How can a small protein cover a greasy surface while also satisfying the charges and exposed backbone around it? That is the problem posed by this site on a DUF2200 domain-containing protein from Lactobacillales, where hydrophobic side chains lie among acidic and basic ones. Every structure and outcome here comes from a prediction model, and no binding has been measured.

Target sequence: MKEEVDEIICWLTGYSQTELEYQLQKQVTFEQFFAEAPVPNPSRSLITGVVCGVRVEDIEDNLMKEIRYLDKMIDELAKGKKMEKILRS

Starting minibinder, 67 residues: PPRRRRLLRSVREAILEIAKERLGLGNLSPEEEVEVVKRAARSIVTMQDFYRVLEEAEREEEEEEQQ

Predicted structure:
């Protein structure tokens, strides 16, 4: 699970595994973590779906959008979706 | 067979739970939950905190499998 979560986060943000570990060591908040992402993945816009009646486009806060993308991908992992399907391309 | 992925249900819920513990908060309305998550993600909850929750979830699954 941790390795798969790391892979999802690296896909979303452009961090390498080493950069991810460095950011964790710095104890960055979620906001700082996403703000320092080197290459936000443009394919994250392919992550869609309504969960509990909330539309993605109704989320105006950029940080909350990034958390929502991560949340959806981790939910898919928890439901057994294959990594190749989770990591949109 | 045990479900390996059931322990982490959502990142948003993890942030909220950590924030409520650290701020001493009780029941929140849906609107309050949104604001608490936003504040916590900005200034209270770290990515390291999230990974600790993830590691605890994995450890609990391993202990259950040893029985």
């Amino acid at each position: 699970m941790k390795e798969e979560v790391d892979e999802i986060i690296c896909w979303l943000t452009g961090y390498s595994q080493t950069e991810l570990e460095y950011q964790l060591q710095k104890q960055v908040t979620f906001e700082q973590f996403f703000a320092e992402a080197p290459v936000p993945n443009p394919s994250r816009s392919l992550i869609t779906g309504v969960v509990c009646g909330v539309r993605v486009e109704d989320i105006e806060d950029n940080l909350m959008k990034e958390i929502r993308y991560l949340d959806k991908m981790i939910d898919e992992l928890a439901k057994g979706k294959k990594m190749e399907k989770i990591l949109r391309s | 067979p045990p479900r390996r992925r059931r322990l982490l249900r959502s990142v948003r819920e993890a942030i909220l739970e950590i924030a409520k513990e650290r701020l001493g908060l009780g029941n929140l309305s849906p609107e309050e939950e949104v604001e608490v998550v936003k504040r916590a993600a900005r200034s209270i909850v770290t990515m390291q905190d999230f990974y600790r929750v993830l590691e605890e979830a994995e450890r609990e699954e391993e202990e259950e499998e040893q029985q």

Edits are always to the binder, and each variant is built on and compared with the running best, initially the starting design.

Q: Loop residue Leu8 only grazes target Ile74. What does phenylalanine in its place do?

A: Predicted affinity is about the same. The ring rests against Ile74, but the added contact brings no evident benefit.

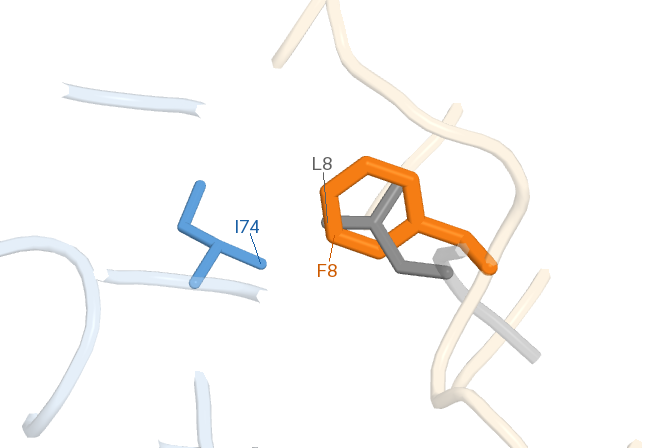
Phenylalanine in place of Leu8 beside target Ile74, with the old side chain gray, the new orange and the target blue. Here and below, any dashes link polar atoms that lie close in one sampled model; only those that persist from model to model count as bonds in the text.

Q: Glu58, in helix 3, touches target Met1 and hydrogen-bonds to its backbone. What about methionine in its place?

A: The modelled interaction holds steady. Packing against target Met1 and Lys2 may offset the lost hydrogen bond.

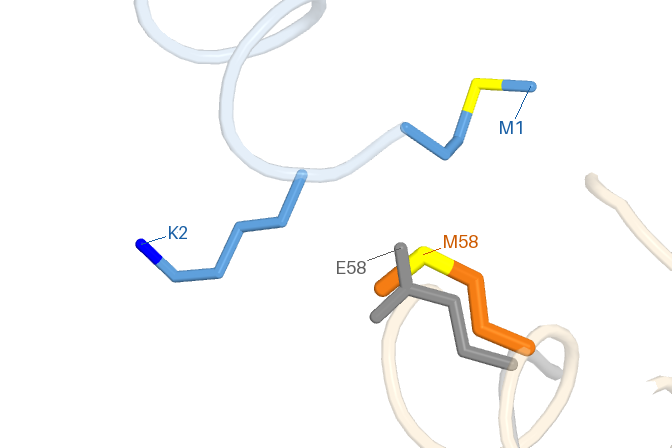
Methionine in place of Glu58, with target Met1 and Lys2.

Q: Arg39, in helix 2, has no lasting target contact. Does glutamate in its place matter?

A: The model sees little difference. Glutamate also lacks a partner, which probably makes the charge reversal harmless.

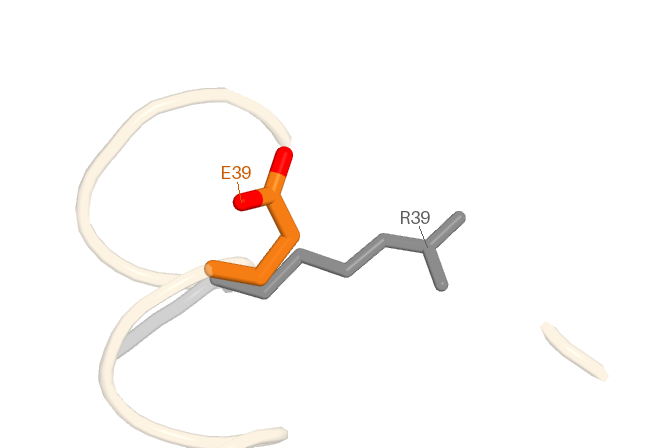
Glutamate in place of Arg39.

Q: Ile15 in helix 1 touches target Phe30 and Ile67, Arg42 in helix 2 forms salt bridges with target Glu31 and Asp61, and binder Glu61 has no steady partner. What follows from methionine in place of Ile15, valine in place of Arg42 and glutamine in place of Glu61?

A: This variant is predicted to bind more weakly. Val42 touches target Leu63 and makes backbone hydrogen bonds, but both salt bridges vanish, and Met15 loses target Ile67. Either loss could contribute.

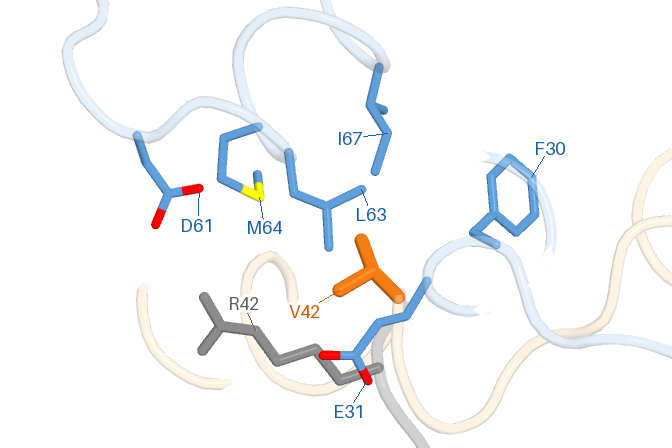
Valine in place of Arg42, with target Phe30, Glu31, Asp61 and Leu63.

Q: Val37, in helix 2, leans on target Met64. What happens with leucine in its place?

A: Predicted binding hardly moves. The larger hydrophobic side chain meets the same methionine.

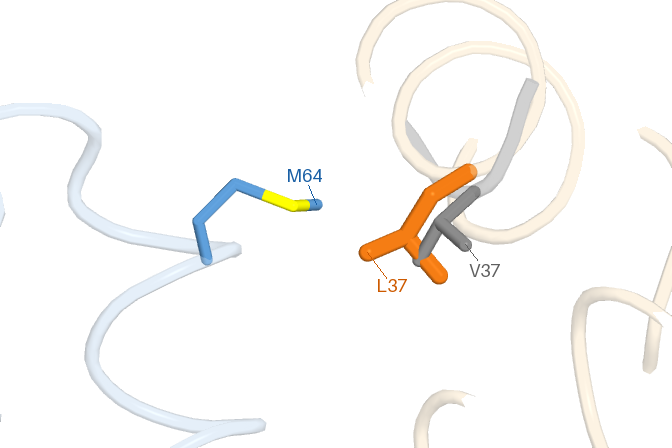
Leucine in place of Val37, with target Met64.

Q: And arginine in place of Lys38, which also lies against target Met64?

A: The variant is about as likely to bind, by the model. Arginine keeps that contact and adds a salt bridge to target Asp61, perhaps worth little in competition with water.

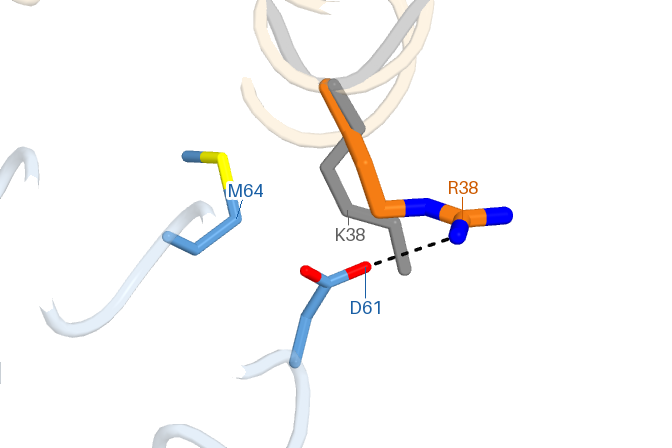
Arginine in place of Lys38, with target Asp61 and Met64.

Q: Ile44, in helix 2, just brushes target Thr29. What does leucine in its place change?

A: Modelled affinity stays level. Leucine is equally peripheral, and binder Ala41 loses contact with target Leu63 at no apparent cost.

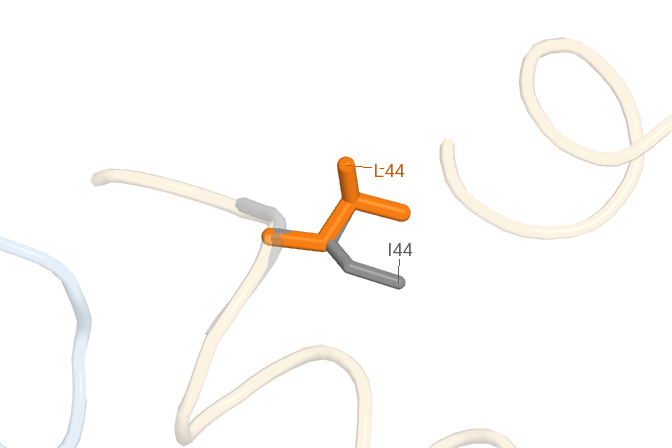
Leucine in place of Ile44.

Q: What about lysine in place of Arg5, a loop residue currently without a steady partner?

A: The prediction is essentially unchanged. Lysine keeps the positive charge and likewise finds no partner.

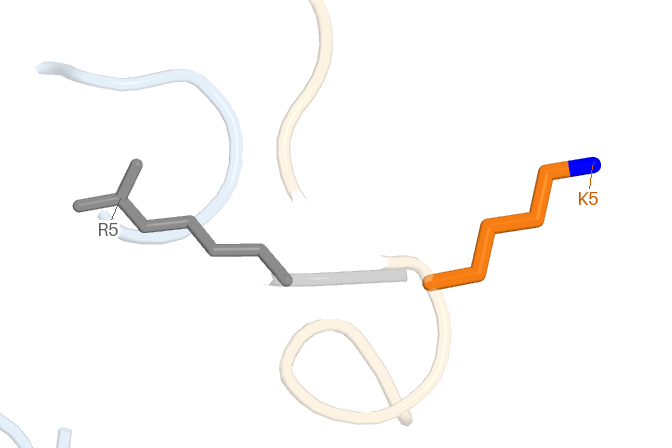
Lysine in place of Arg5, with the old binder laid over the new pose.

Q: Thr46, in the loop before helix 3, rests on target Gln27 and Val28. How does arginine fare in its place?

A: Predicted affinity remains similar. Arginine touches the same pair, while contacts elsewhere are both gained and lost. The starting design is still the running best.

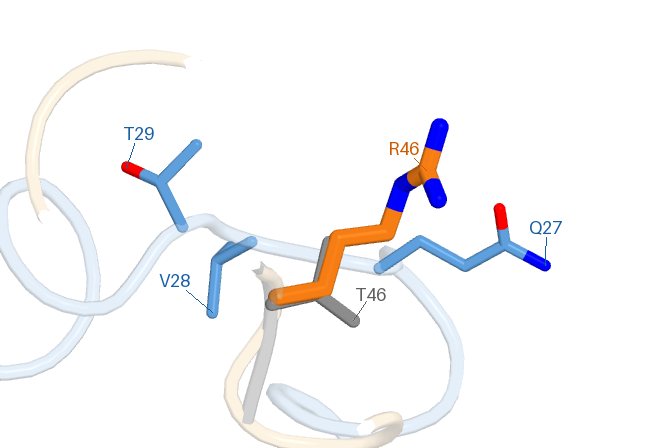
Arginine in place of Thr46, with target Gln27, Val28 and Thr29.

Q: Ser10, just before helix 1, skims target Asp71. What does proline in its place do?

A: Predicted affinity increases, and the edit is carried forward. Proline itself makes little contact, but binder Leu8 now meets target Leu77 and Ala78, and binder Arg5 forms a backbone hydrogen bond with that alanine. Proline's rigidity may position the loop, outweighing contacts lost at binder Ile15 and Val45.

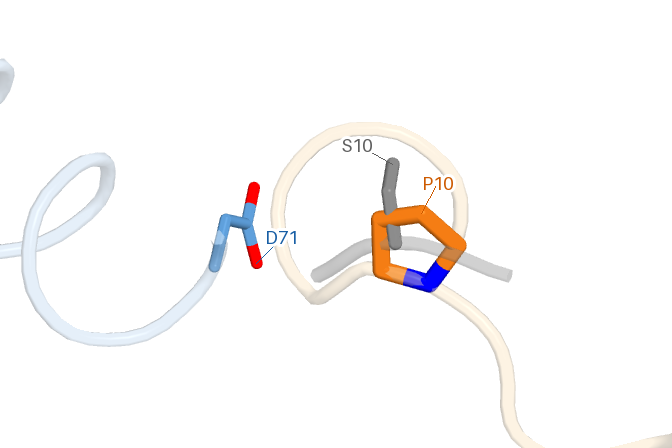
Proline in place of Ser10, with target Asp71.

Q: Val11 in helix 1 nestles against target Phe30, Ile67 and Leu70. In helix 3, Leu54 covers target Met1, Lys2 and Val5, and Glu58 hydrogen-bonds to the backbone of the first two. What of leucine in place of Val11, isoleucine in place of Leu54 and leucine in place of Glu58?

A: The modelled interaction gets much weaker. Leu11 loses target Phe30 and Ile67, Ile54 keeps only target Val5, and Leu58 cannot make glutamate's hydrogen bonds. Binder Arg5 also lets go. Poorer fit is plausible, though no single edit can be blamed.

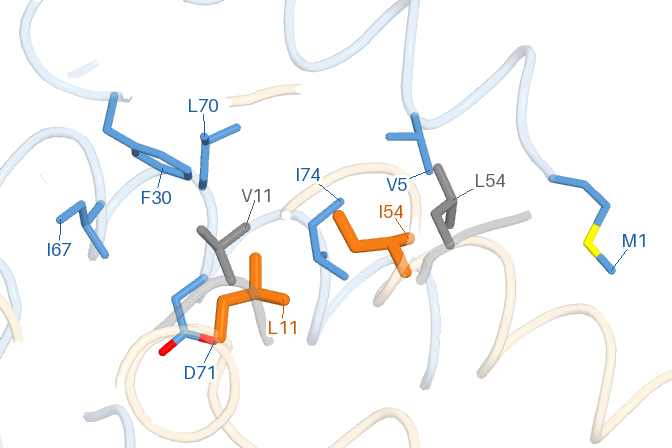
Leucine in place of Val11 and isoleucine in place of Leu54, with target Val5, Phe30, Leu70 and Asp71.

Q: Arg12, in helix 1, lies against target Arg68 and makes a backbone hydrogen bond to target Asp71. What happens with serine in its place?

A: The variant is predicted to bind more tightly and becomes the running best. Serine keeps the backbone bond and adds hydrogen bonds to both residues, probably replacing repulsion between positive charges with a polar fit.

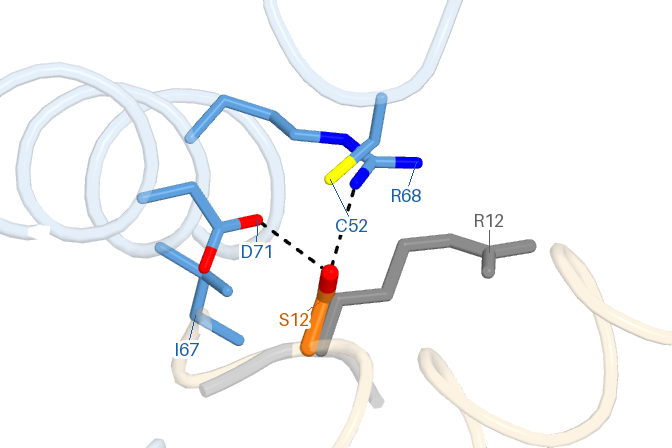
Serine in place of Arg12, with target Arg68 and Asp71.

Q: Loop residue Arg3 grazes target Leu77, Ala78 and Gly80, while in helix 3 Glu55 touches target Lys2 and Glu58 holds the nearby target backbone. What about tyrosine in place of Arg3, with lysines in place of Glu55 and Glu58?

A: Predicted affinity decreases sharply. None of the new residues makes steady contact. The lysines may be repelled by the target's positive amino terminus and Lys2, although their effect cannot be separated from the tyrosine's.

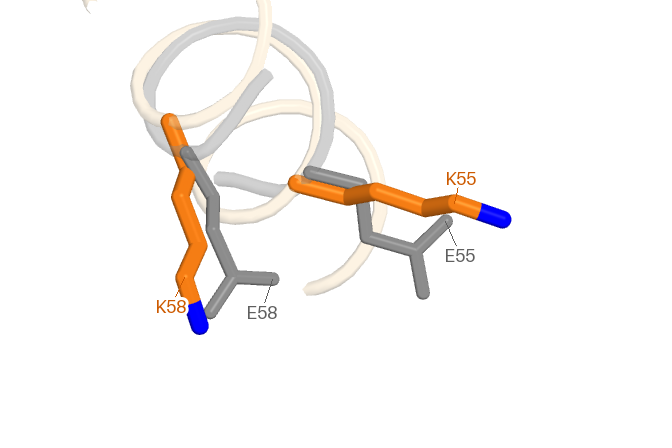
Lysines in place of Glu55 and Glu58, with the old binder laid over the new pose.

Q: What does phenylalanine do in place of Leu54, over target Met1, Lys2 and Val5?

A: By the model, this variant is less likely to bind. The ring reaches the same residues, but binder Arg5 loses target Met1, Glu4 and Ala78. The extra bulk may displace that loop.

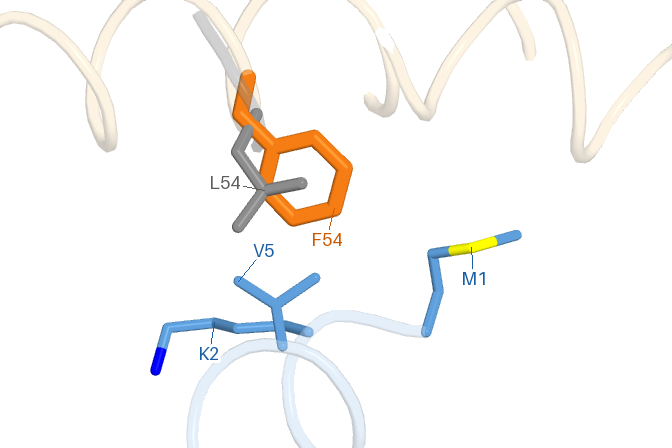
Phenylalanine in place of Leu54, with target Met1, Lys2 and Val5.

Q: Ala41 in helix 2 bonds to the backbone of target Phe30 and Glu31. Tyr51 in helix 3 touches target Lys2, Ile9 and Leu24 and hydrogen-bonds to target Asp6, a turn from binder Leu54. What follows from tyrosine in place of Ala41, arginine in place of Tyr51 and glutamine in place of Leu54?

A: Binding is predicted to be far weaker. Tyr41 keeps the backbone bonds, and Arg51 gains salt bridges to target Asp6 and Glu21. However, Arg51 loses target Ile9 and sits near the positive target Lys2, while Gln54 disengages. Lost hydrophobic packing may dominate this combined result.

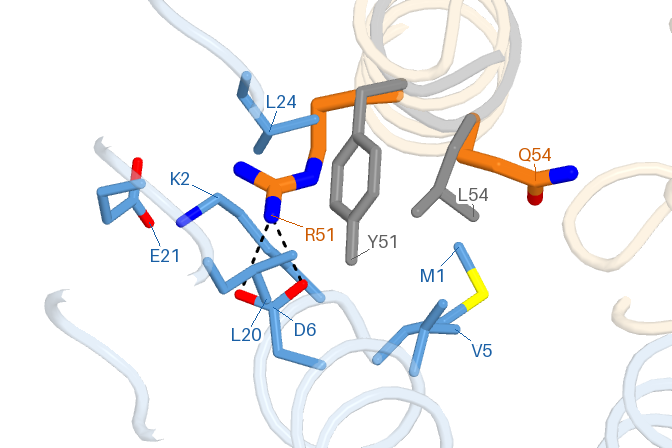
Arginine in place of Tyr51 and glutamine in place of Leu54, with target Lys2, Val5, Asp6 and Glu21.

Q: Val11 now touches target Phe30 and Leu70, Val34 in helix 2 scarcely reaches target Arg68, and Arg42 pairs with target Glu31. What of alanine in place of Val11, glutamate in place of Val34 and lysine in place of Arg42?

A: The modelled interaction gets stronger, and all three edits are kept. Ala11 retains valine's contacts, Glu34 forms a salt bridge with target Arg68, and Lys42 lies against target Glu31 and Leu63 without a salt bridge. The new charge pair may help, but no variant isolates it.

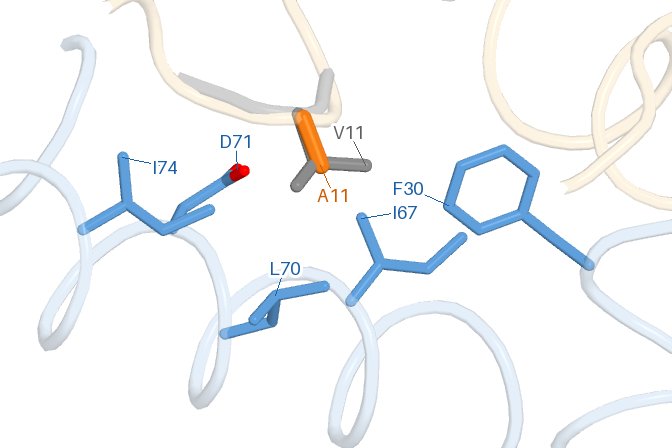
Alanine in place of Val11, with target Phe30, Leu70 and Asp71.

Q: Arg3 lightly brushes target Leu77 and Gly80. What does asparagine in its place do?

A: Predicted affinity barely shifts, so the running best stands. Asparagine makes no lasting contact, and there was probably little to lose.

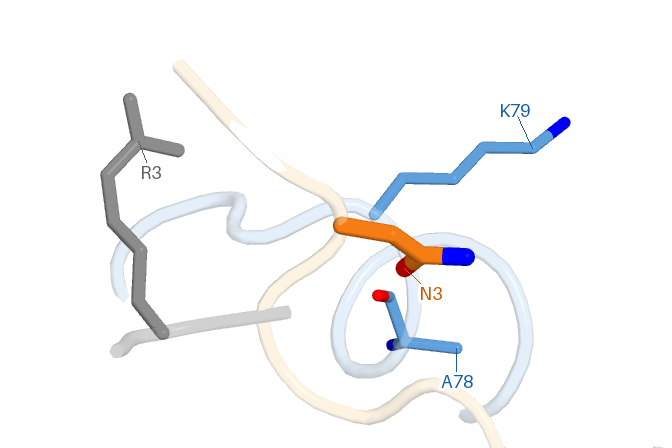
Asparagine in place of Arg3 near target Ala78 and Lys79, with the old binder laid over the new pose.

The overall best carries Pro10, Ala11, Ser12, Glu34 and Lys42. It is predicted to bind much more tightly than the start, with a confidently modelled interface.

Final sequence: PPRRRRLLRPASEAILEIAKERLGLGNLSPEEEEEVVKRAAKSIVTMQDFYRVLEEAEREEEEEEQQ

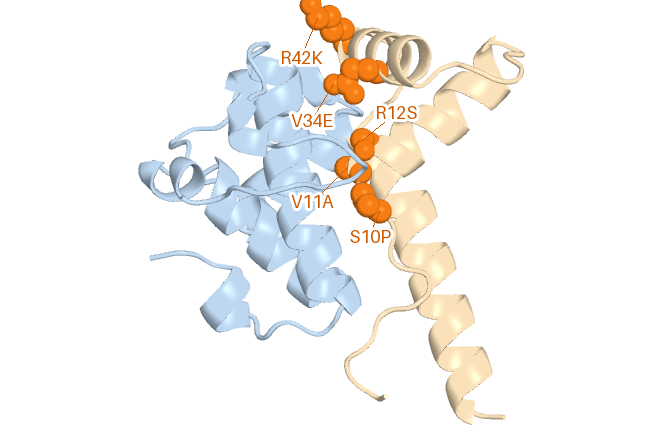
The final complex, with the target pale blue, the binder pale orange and the changed side chains as orange spheres.

What, then, does this target want? The predictions favor hydrophobic cover for target Phe30, supplied by binder Ala11, Ile15, Val45, Met47 and Phe50, alongside backbone hydrogen bonds from binder Ala41 and Met47. Against the target's amino-terminal region, they favor an aromatic hydrogen-bond donor at 51, leucine at 54 and glutamates at 55 and 58, although methionine is tolerated at 58. Near target Arg68, they favor a small polar residue at 12 and possibly an acid at 34, while proline at 10 appears to help seat the preceding loop.

The predictions argue against a positive charge at binder position 12 and an aromatic ring at 54. Less certainly, because the edits come in groups, they also discourage lysines at 55 and 58, leucine at 11, valine at 42, arginine at 51, and isoleucine or glutamine at 54.